Q: A tryptophan sits in a loop of our target, a helix-turn-helix domain-containing protein from Enterobacterales, at the site a nanobody is modelled to bind.

The target sequence is: MTTSYKNITEKAVRSIGSVSAVARKFNFKSSQSVANWIIRNRVPSERVIKLCEFGGWNVTPHELRPDLHPTPTSGIPVQDIPRAQRESE

The starting nanobody is: QLQLVESGGGLVQPGGSLRLSCEASGSISSIRFAAWYRQAPGKQRELVAWITSSGRIGYADSVKGRFTISRDNAKNTVYLQMNSLRPEDTAIYYCAAITVGPGRAYLHWGKGTPVTVSS

The predicted pose of the binder on its target:
């Protein structure tokens, strides 16, 4: 696979695996919905966070649907790490 | 052990310009986003500008058209060019780096650089 994907939705899906593998993670009967997300470059709002989570956040909700997730960490659990508490221990 | 050092803050008259720098060192390969936040006295810290590892850039509405975020990967440095400054831009500006691990994001902060726009 080249580093060039058809669109950001394909990158999000391929971060998990095949279209079929992603459909199985969502318990879909067929892979058609996932294929359609790629074709349309549009993941339904209720699926965005889970798709990104399944892919280990290789694509974030902000990158996938910036209209729904307008900030860089939207939809991702965030842990604040203050400078003085950097863990090199 | 990611470290962030901001510089470039100071006192400036309304309409003036400043360029903030944020140099990253340590475990920099894990950074997914860089961002600038600001916090004025008595207010919550707010996101101002960000740049993703893929080059996607965004701004808060209050600074669009006046502020520009950029990155120099050779120097591991992110910049915030602030033009047409207003008294409302007065705040401590914080560089933030966002790393993403299993299950969550980690938000790393610099110590901040103060900016005062006096009128």
């Amino acid at each position: 696979m080249t580093t060039s994907y058809k669109n950001i939705t394909e990158k999000a899906v391929r971060s998990i695996g095949s279209v079929s593998a992603v459909a199985r993670k969502f318990n879909f009967k067929s892979s058609q919905s996932v294929a359609n997300w790629i074709i349309r470059n549009r993941v339904p709002s209720e699926r965005v966070i889970k798709l990104c989570e399944f892919g280990g956040w290789n694509v974030t909700p902000h990158e996938l649907r910036p209209d729904l997730h307008p900030t860089p960490t939207s939809g991702i659990p965030v842990q604040d790490i203050p400078r003085a508490q950097r863990e090199s221990e | 052990q990611l470290q962030l050092v901001e510089s470039g803050g100071g006192l400036v008259q309304p309409g003036g310009s400043l360029r903030l720098s944020c140099e990253a060192s340590g475990s920099i390969s894990s950074i997914r986003f860089a961002a600038w936040y600001r916090q004025a006295p008595g207010k919550q810290r707010e996101l101002v500008a960000w740049i993703t590892s893929s080059g996607r850039i965004g701004y808060a509405d209050s600074v669009k058209g006046r502020f520009t975020i950029s990155r120099d990967n050779a120097k591991n440095t992110v910049y915030l060019q602030m033009n047409s400054l207003r008294p409302e831009d007065t705040a401590i500006y914080y560089c933030a780096a966002i790393t993403v691990g299993p299950g969550r994001a980690y938000l790393h902060w610099g110590k901040g650089t103060p900016v005062t726009v006096s009128s």

How should I read the swaps?

A: Every structure and effect here is a prediction, and none comes from measurement. Each step swaps one binder residue in the baseline, the best design so far. Numbering is sequential along each chain, without an antibody scheme.

Q: Binder W50, in CDR2, lies against target H62 and P72 and hydrogen-bonds to H62. How would binding shift with W50->Y?

A: It would likely weaken greatly. No reliable pose emerges, so the new contacts are unknown. Tyrosine's smaller ring may cover this patch less well.

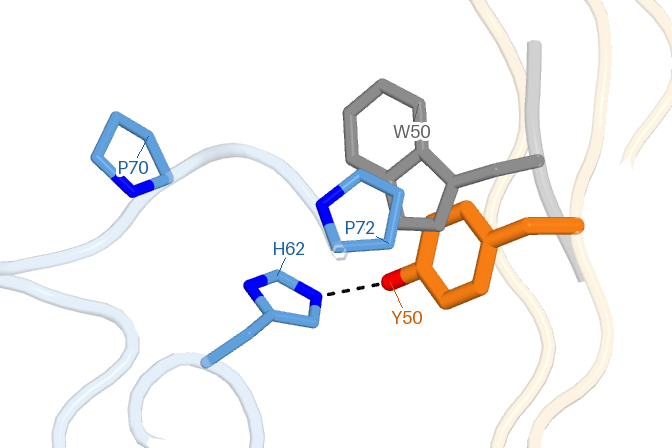
W50->Y is shown with the old side chain gray, the new one orange, and target H62, P70 and P72 blue. Throughout, dashed lines are the polar contacts of just the one model drawn; the description keeps to bonds found in a majority of the models.

Q: Binder L107, in CDR3, touches target V78 and pairs its backbone with Q79 and I81. Does L107->R make a weaker binder?

A: No, a stronger one is predicted, and it becomes the baseline. Arginine keeps those contacts and adds a salt bridge to target D80, the likely source of the gain.

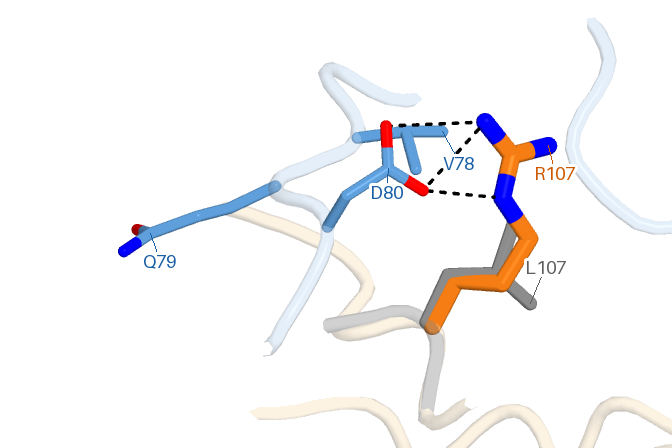
L107->R is shown with target V78, Q79 and D80.

Q: Binder R104, in CDR3, rests on target P77. Is R104->N a gain-of-binding variant?

A: No, it is predicted to lose binding, though with some doubt. Asparagine only grazes target W57, I76, P77 and Q79, perhaps giving up packing with nothing in return.

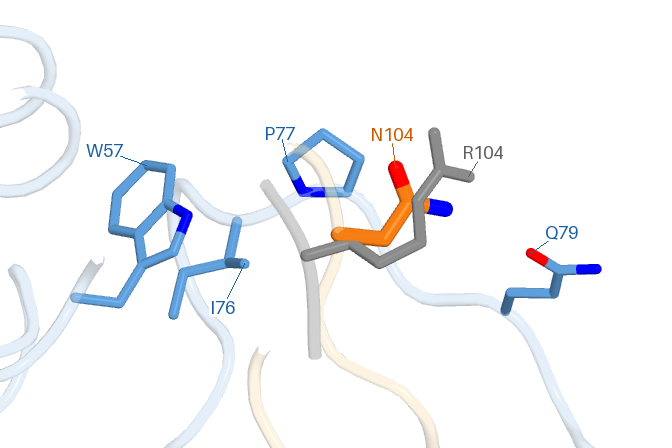
R104->N is shown with target W57, I76, P77 and Q79.

Q: Binder R107 has its salt bridge to target D80. How would binding shift with R107->I?

A: It would likely weaken. Isoleucine retains the backbone pairing and the contact with target V78, which points to the missing charge pair as the cause.

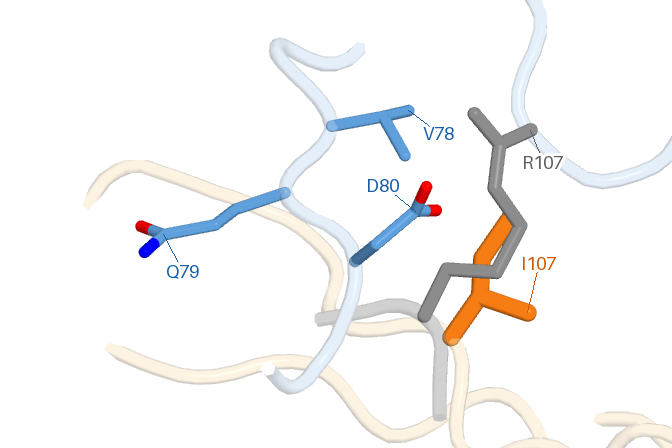
R107->I is shown with target V78, Q79 and D80.

Q: Binder R32, in CDR1, forms a salt bridge with target E63 and hydrogen-bonds to the backbone of W57 and N58. Does R32->N weaken binding?

A: Yes, weaker binding is predicted. Of those contacts, only the W57 bond survives. A short, neutral side chain probably cannot replace the salt bridge, even with contacts gained elsewhere.

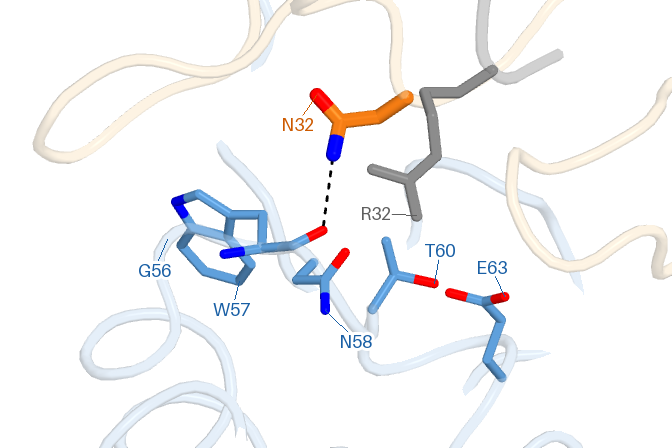
R32->N is shown with target W57, N58 and E63.

Q: Binder Y106, in CDR3, lies across target Q79 and I81. Should Y106->I count as a gain?

A: No, it is expected to lose binding. Isoleucine reaches only target I81, and its branched, wholly nonpolar shape may suit this spot poorly.

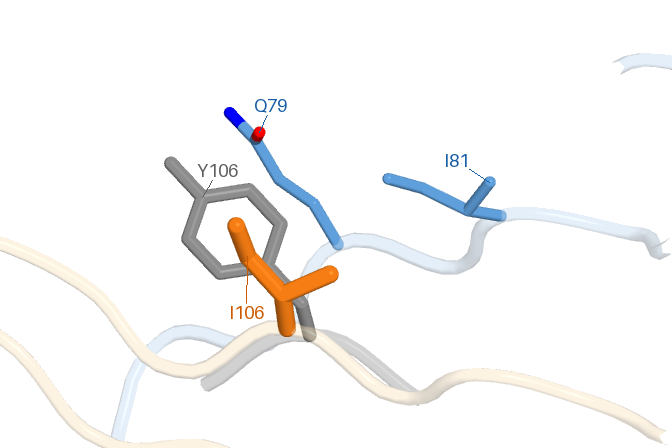
Y106->I is shown with target Q79 and I81.

Q: Binder A105, in CDR3, makes backbone hydrogen bonds with target P77 and Q79. What would A105->T do to binding?

A: It would likely weaken it greatly. Threonine meets target W57 and I76 and keeps the Q79 bond, but a side-chain bond to P77 replaces the backbone one. The extra bulk probably disturbs the close pairing of the chains.

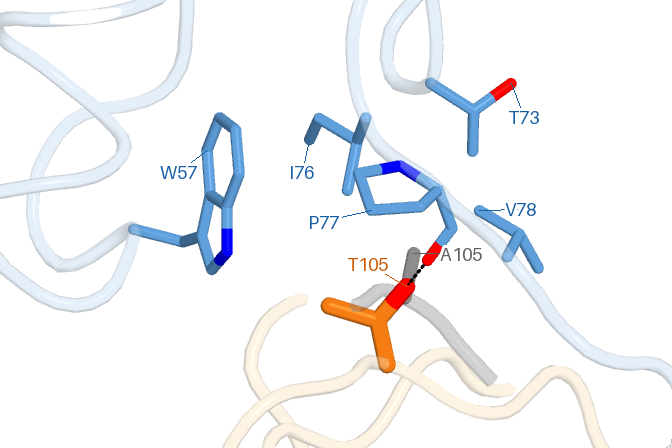
A105->T is shown with target W57, I76, P77 and V78.

Q: Binder G101, in CDR3, only brushes target W57. Does G101->T make a weaker binder?

A: No, predicted binding is about unchanged, and the baseline stays. Threonine hardly reaches target G56 and W57, so it seems to have little to grip.

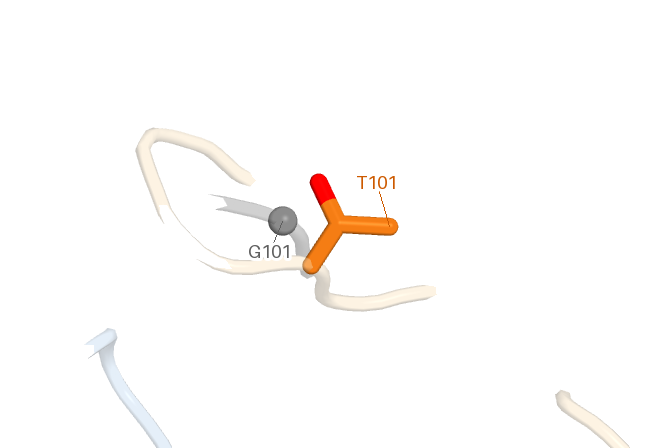
G101->T is shown with no target residue near enough to draw.

Q: Binder V100, in CDR3, leans on target W57. Is V100->A a gain-of-binding variant?

A: No, it is predicted to be neutral. Alanine just skims target G56 and W57. New contacts elsewhere, including binder R32 against target N58, may offset the lost packing.

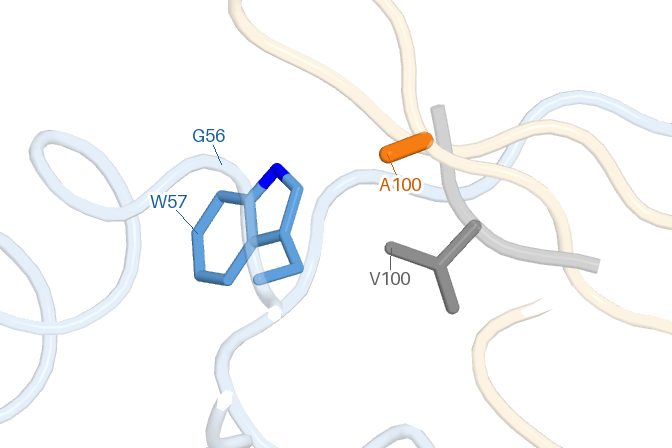
V100->A is shown with target G56 and W57.

Q: With binder V100 still against target W57, how would binding shift with V100->I?

A: It would probably strengthen, and this becomes the baseline. Isoleucine also rests on target W57, while binder F33 shifts from target T60 to T73. The larger hydrophobic side chain plausibly covers the tryptophan more fully.

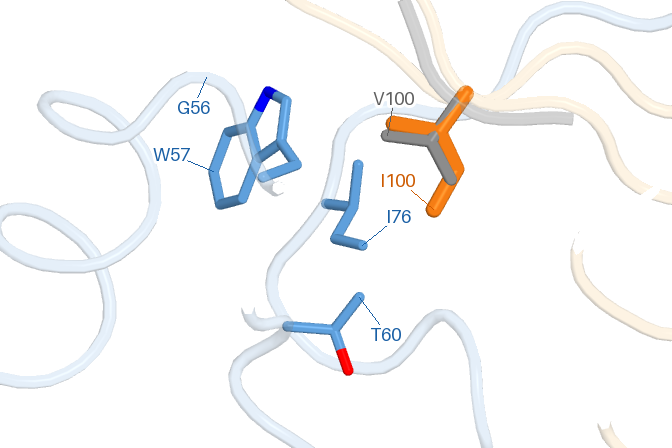
V100->I is shown with target G56, W57, T60 and I76.

Q: Binder R104 now lies against target P77 and Q79. Does R104->Y weaken binding?

A: No, computed binding is about the same, so arginine stays. Tyrosine touches the same residues, suggesting that positive charge matters little here.

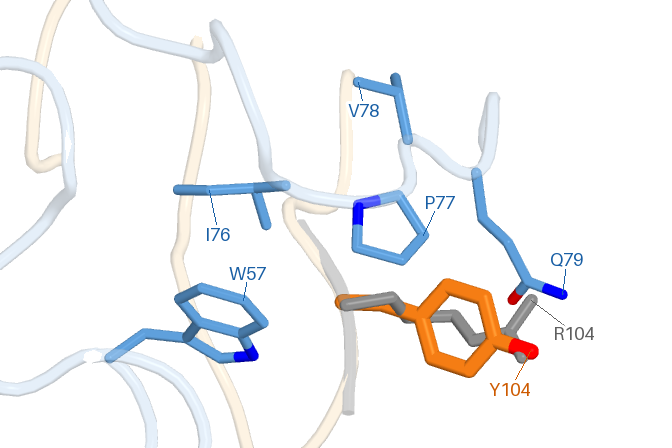
R104->Y is shown with target W57, P77 and Q79.

Q: Binder W50 sits on target T71 and P72 in this baseline. Should W50->K count as a gain?

A: No, a large loss is predicted. Lysine touches target P72 and hydrogen-bonds to the backbone of P70, while binder L47 loses target T71. A thin, charged chain seems a poor substitute for a broad ring.

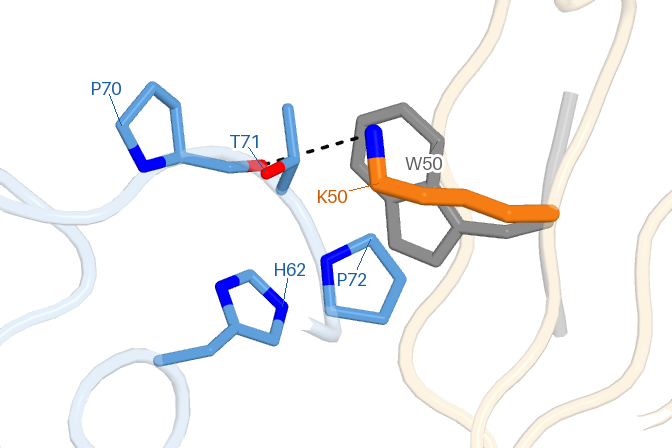
W50->K is shown with target H62, P70, T71 and P72.

Q: Binder R107 still touches target V78 and pairs with D80. How would binding shift on reverting with R107->L?

A: It would likely weaken greatly. Leucine preserves the packing and backbone bonds but loses the salt bridge, again suggesting that charge is what sets arginine apart.

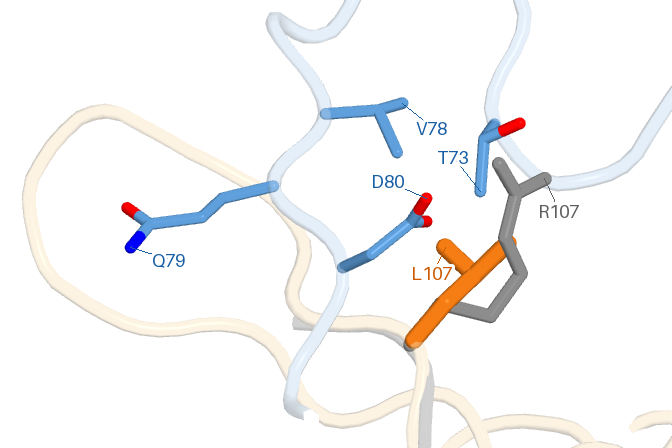
R107->L is shown with target V78, Q79 and D80.

Q: Binder R104 remains against target P77 and Q79. Does R104->G make a weaker binder?

A: No, a stronger one is predicted, and it becomes the baseline. Glycine scarcely meets target W57, I76 and P77, but neighbouring binder A105 now settles on target V78. Glycine's backbone freedom, which asparagine and tyrosine cannot match, may help the loop seat itself.

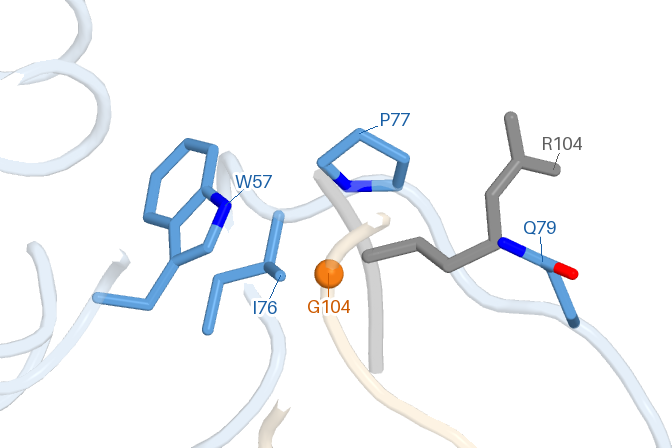
R104->G is shown with target W57, I76, P77 and Q79.

Q: Binder F33, in CDR1, contacts target P72 and T73. Is F33->V a gain-of-binding variant?

A: Yes, it is predicted to gain binding, and the swap joins the baseline. Valine keeps only target P72, which binder T52 now also touches. Removing the ring may let the binder close in around that proline.

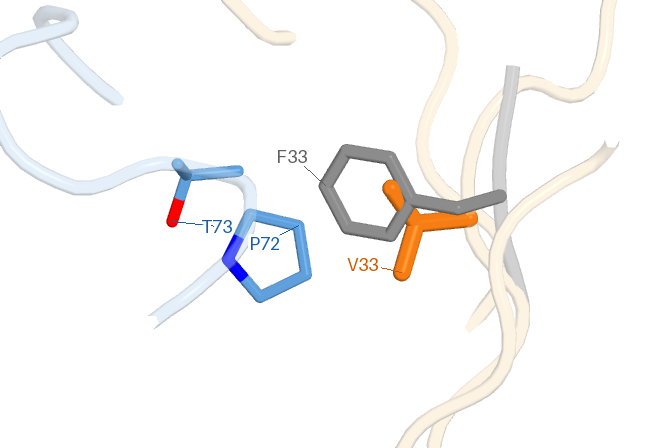
F33->V is shown with target P72 and T73.

Q: At this step, binder W50 covers target H62 and P72. How would binding shift with W50->E?

A: It would likely weaken. Glutamate keeps only target P72, and binder P102 loses a backbone hydrogen bond to target W57. The patch again appears to prefer tryptophan's wide surface.

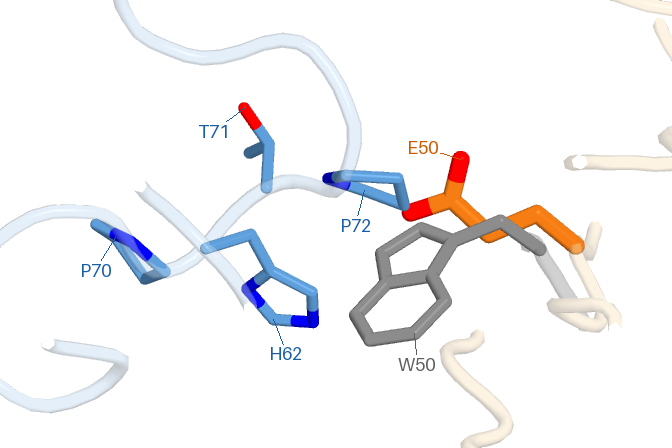
W50->E is shown with target H62, P70, T71 and P72.

Q: Binder Y106 still spans target Q79 and I81. Does Y106->Q weaken binding?

A: No, predicted binding is about unchanged, and tyrosine stays. Glutamine touches only target I81, as isoleucine does, so the contacts do not explain why it is better tolerated.

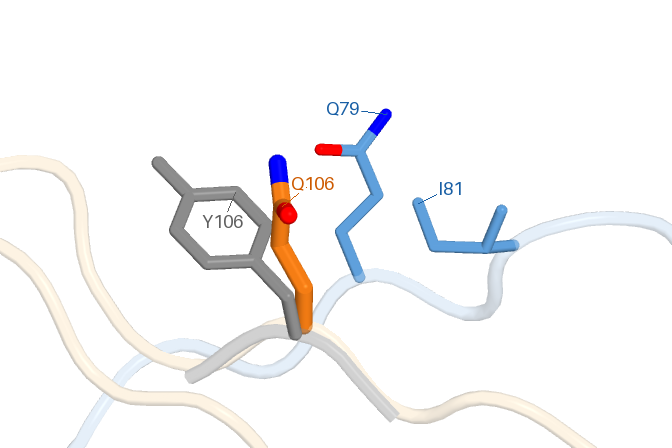
Y106->Q is shown with target Q79 and I81.

Q: Binder R56, in CDR2, is in only faint contact with target H62, E63 and P66. Should R56->Q count as a gain?

A: No, it is expected to be neutral, and the baseline holds. Glutamine merely brushes target H62, so this position probably contributes little.

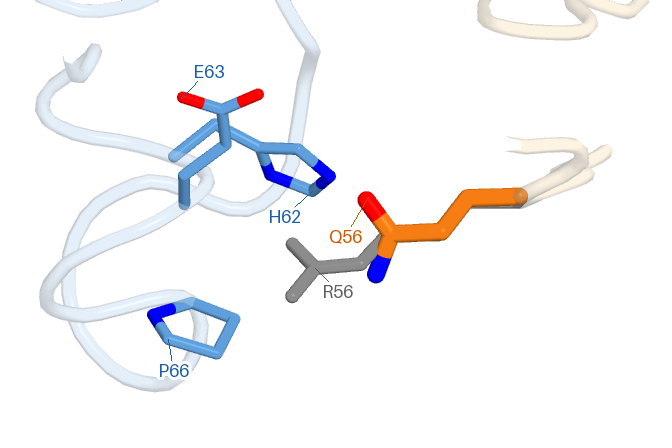
R56->Q is shown with target H62, E63 and P66.

Q: Which design ranks best overall?

A: The one carrying F33->V, V100->I, R104->G and L107->R. It is predicted to bind far better than the start, and its interface is modelled with confidence.

Its sequence is: QLQLVESGGGLVQPGGSLRLSCEASGSISSIRVAAWYRQAPGKQRELVAWITSSGRIGYADSVKGRFTISRDNAKNTVYLQMNSLRPEDTAIYYCAAITIGPGGAYRHWGKGTPVTVSS

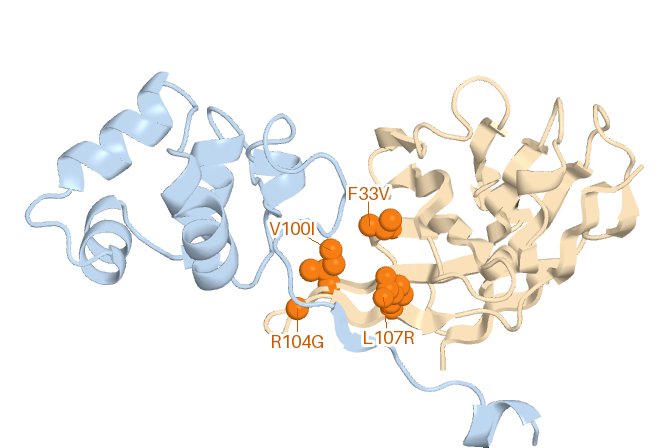
The final complex is shown with the target pale blue, the binder pale orange, and side chains that differ from the start as orange spheres.

Q: What does this target want from a binder?

A: The predictions favor a CDR3 whose backbone pairs with target P77, Q79 and I81, through a small alanine at binder position 105 and arginine at 107. That arginine meets target D80, and binder R32 makes another salt bridge to target E63.

For packing, they favor binder W50 over target H62 and P72, a compact valine at binder position 33 beside that proline, and isoleucine at 100 against target W57. Glycine does best among the residues tried at binder position 104, while 106 accepts tyrosine or glutamine. Positions 56 and 101 tolerate the swaps tried.

On the binder, the predictions argue against replacing W50, removing the positive charge at 32 or 107, and placing threonine at 105, isoleucine at 106 or, less certainly, asparagine at 104.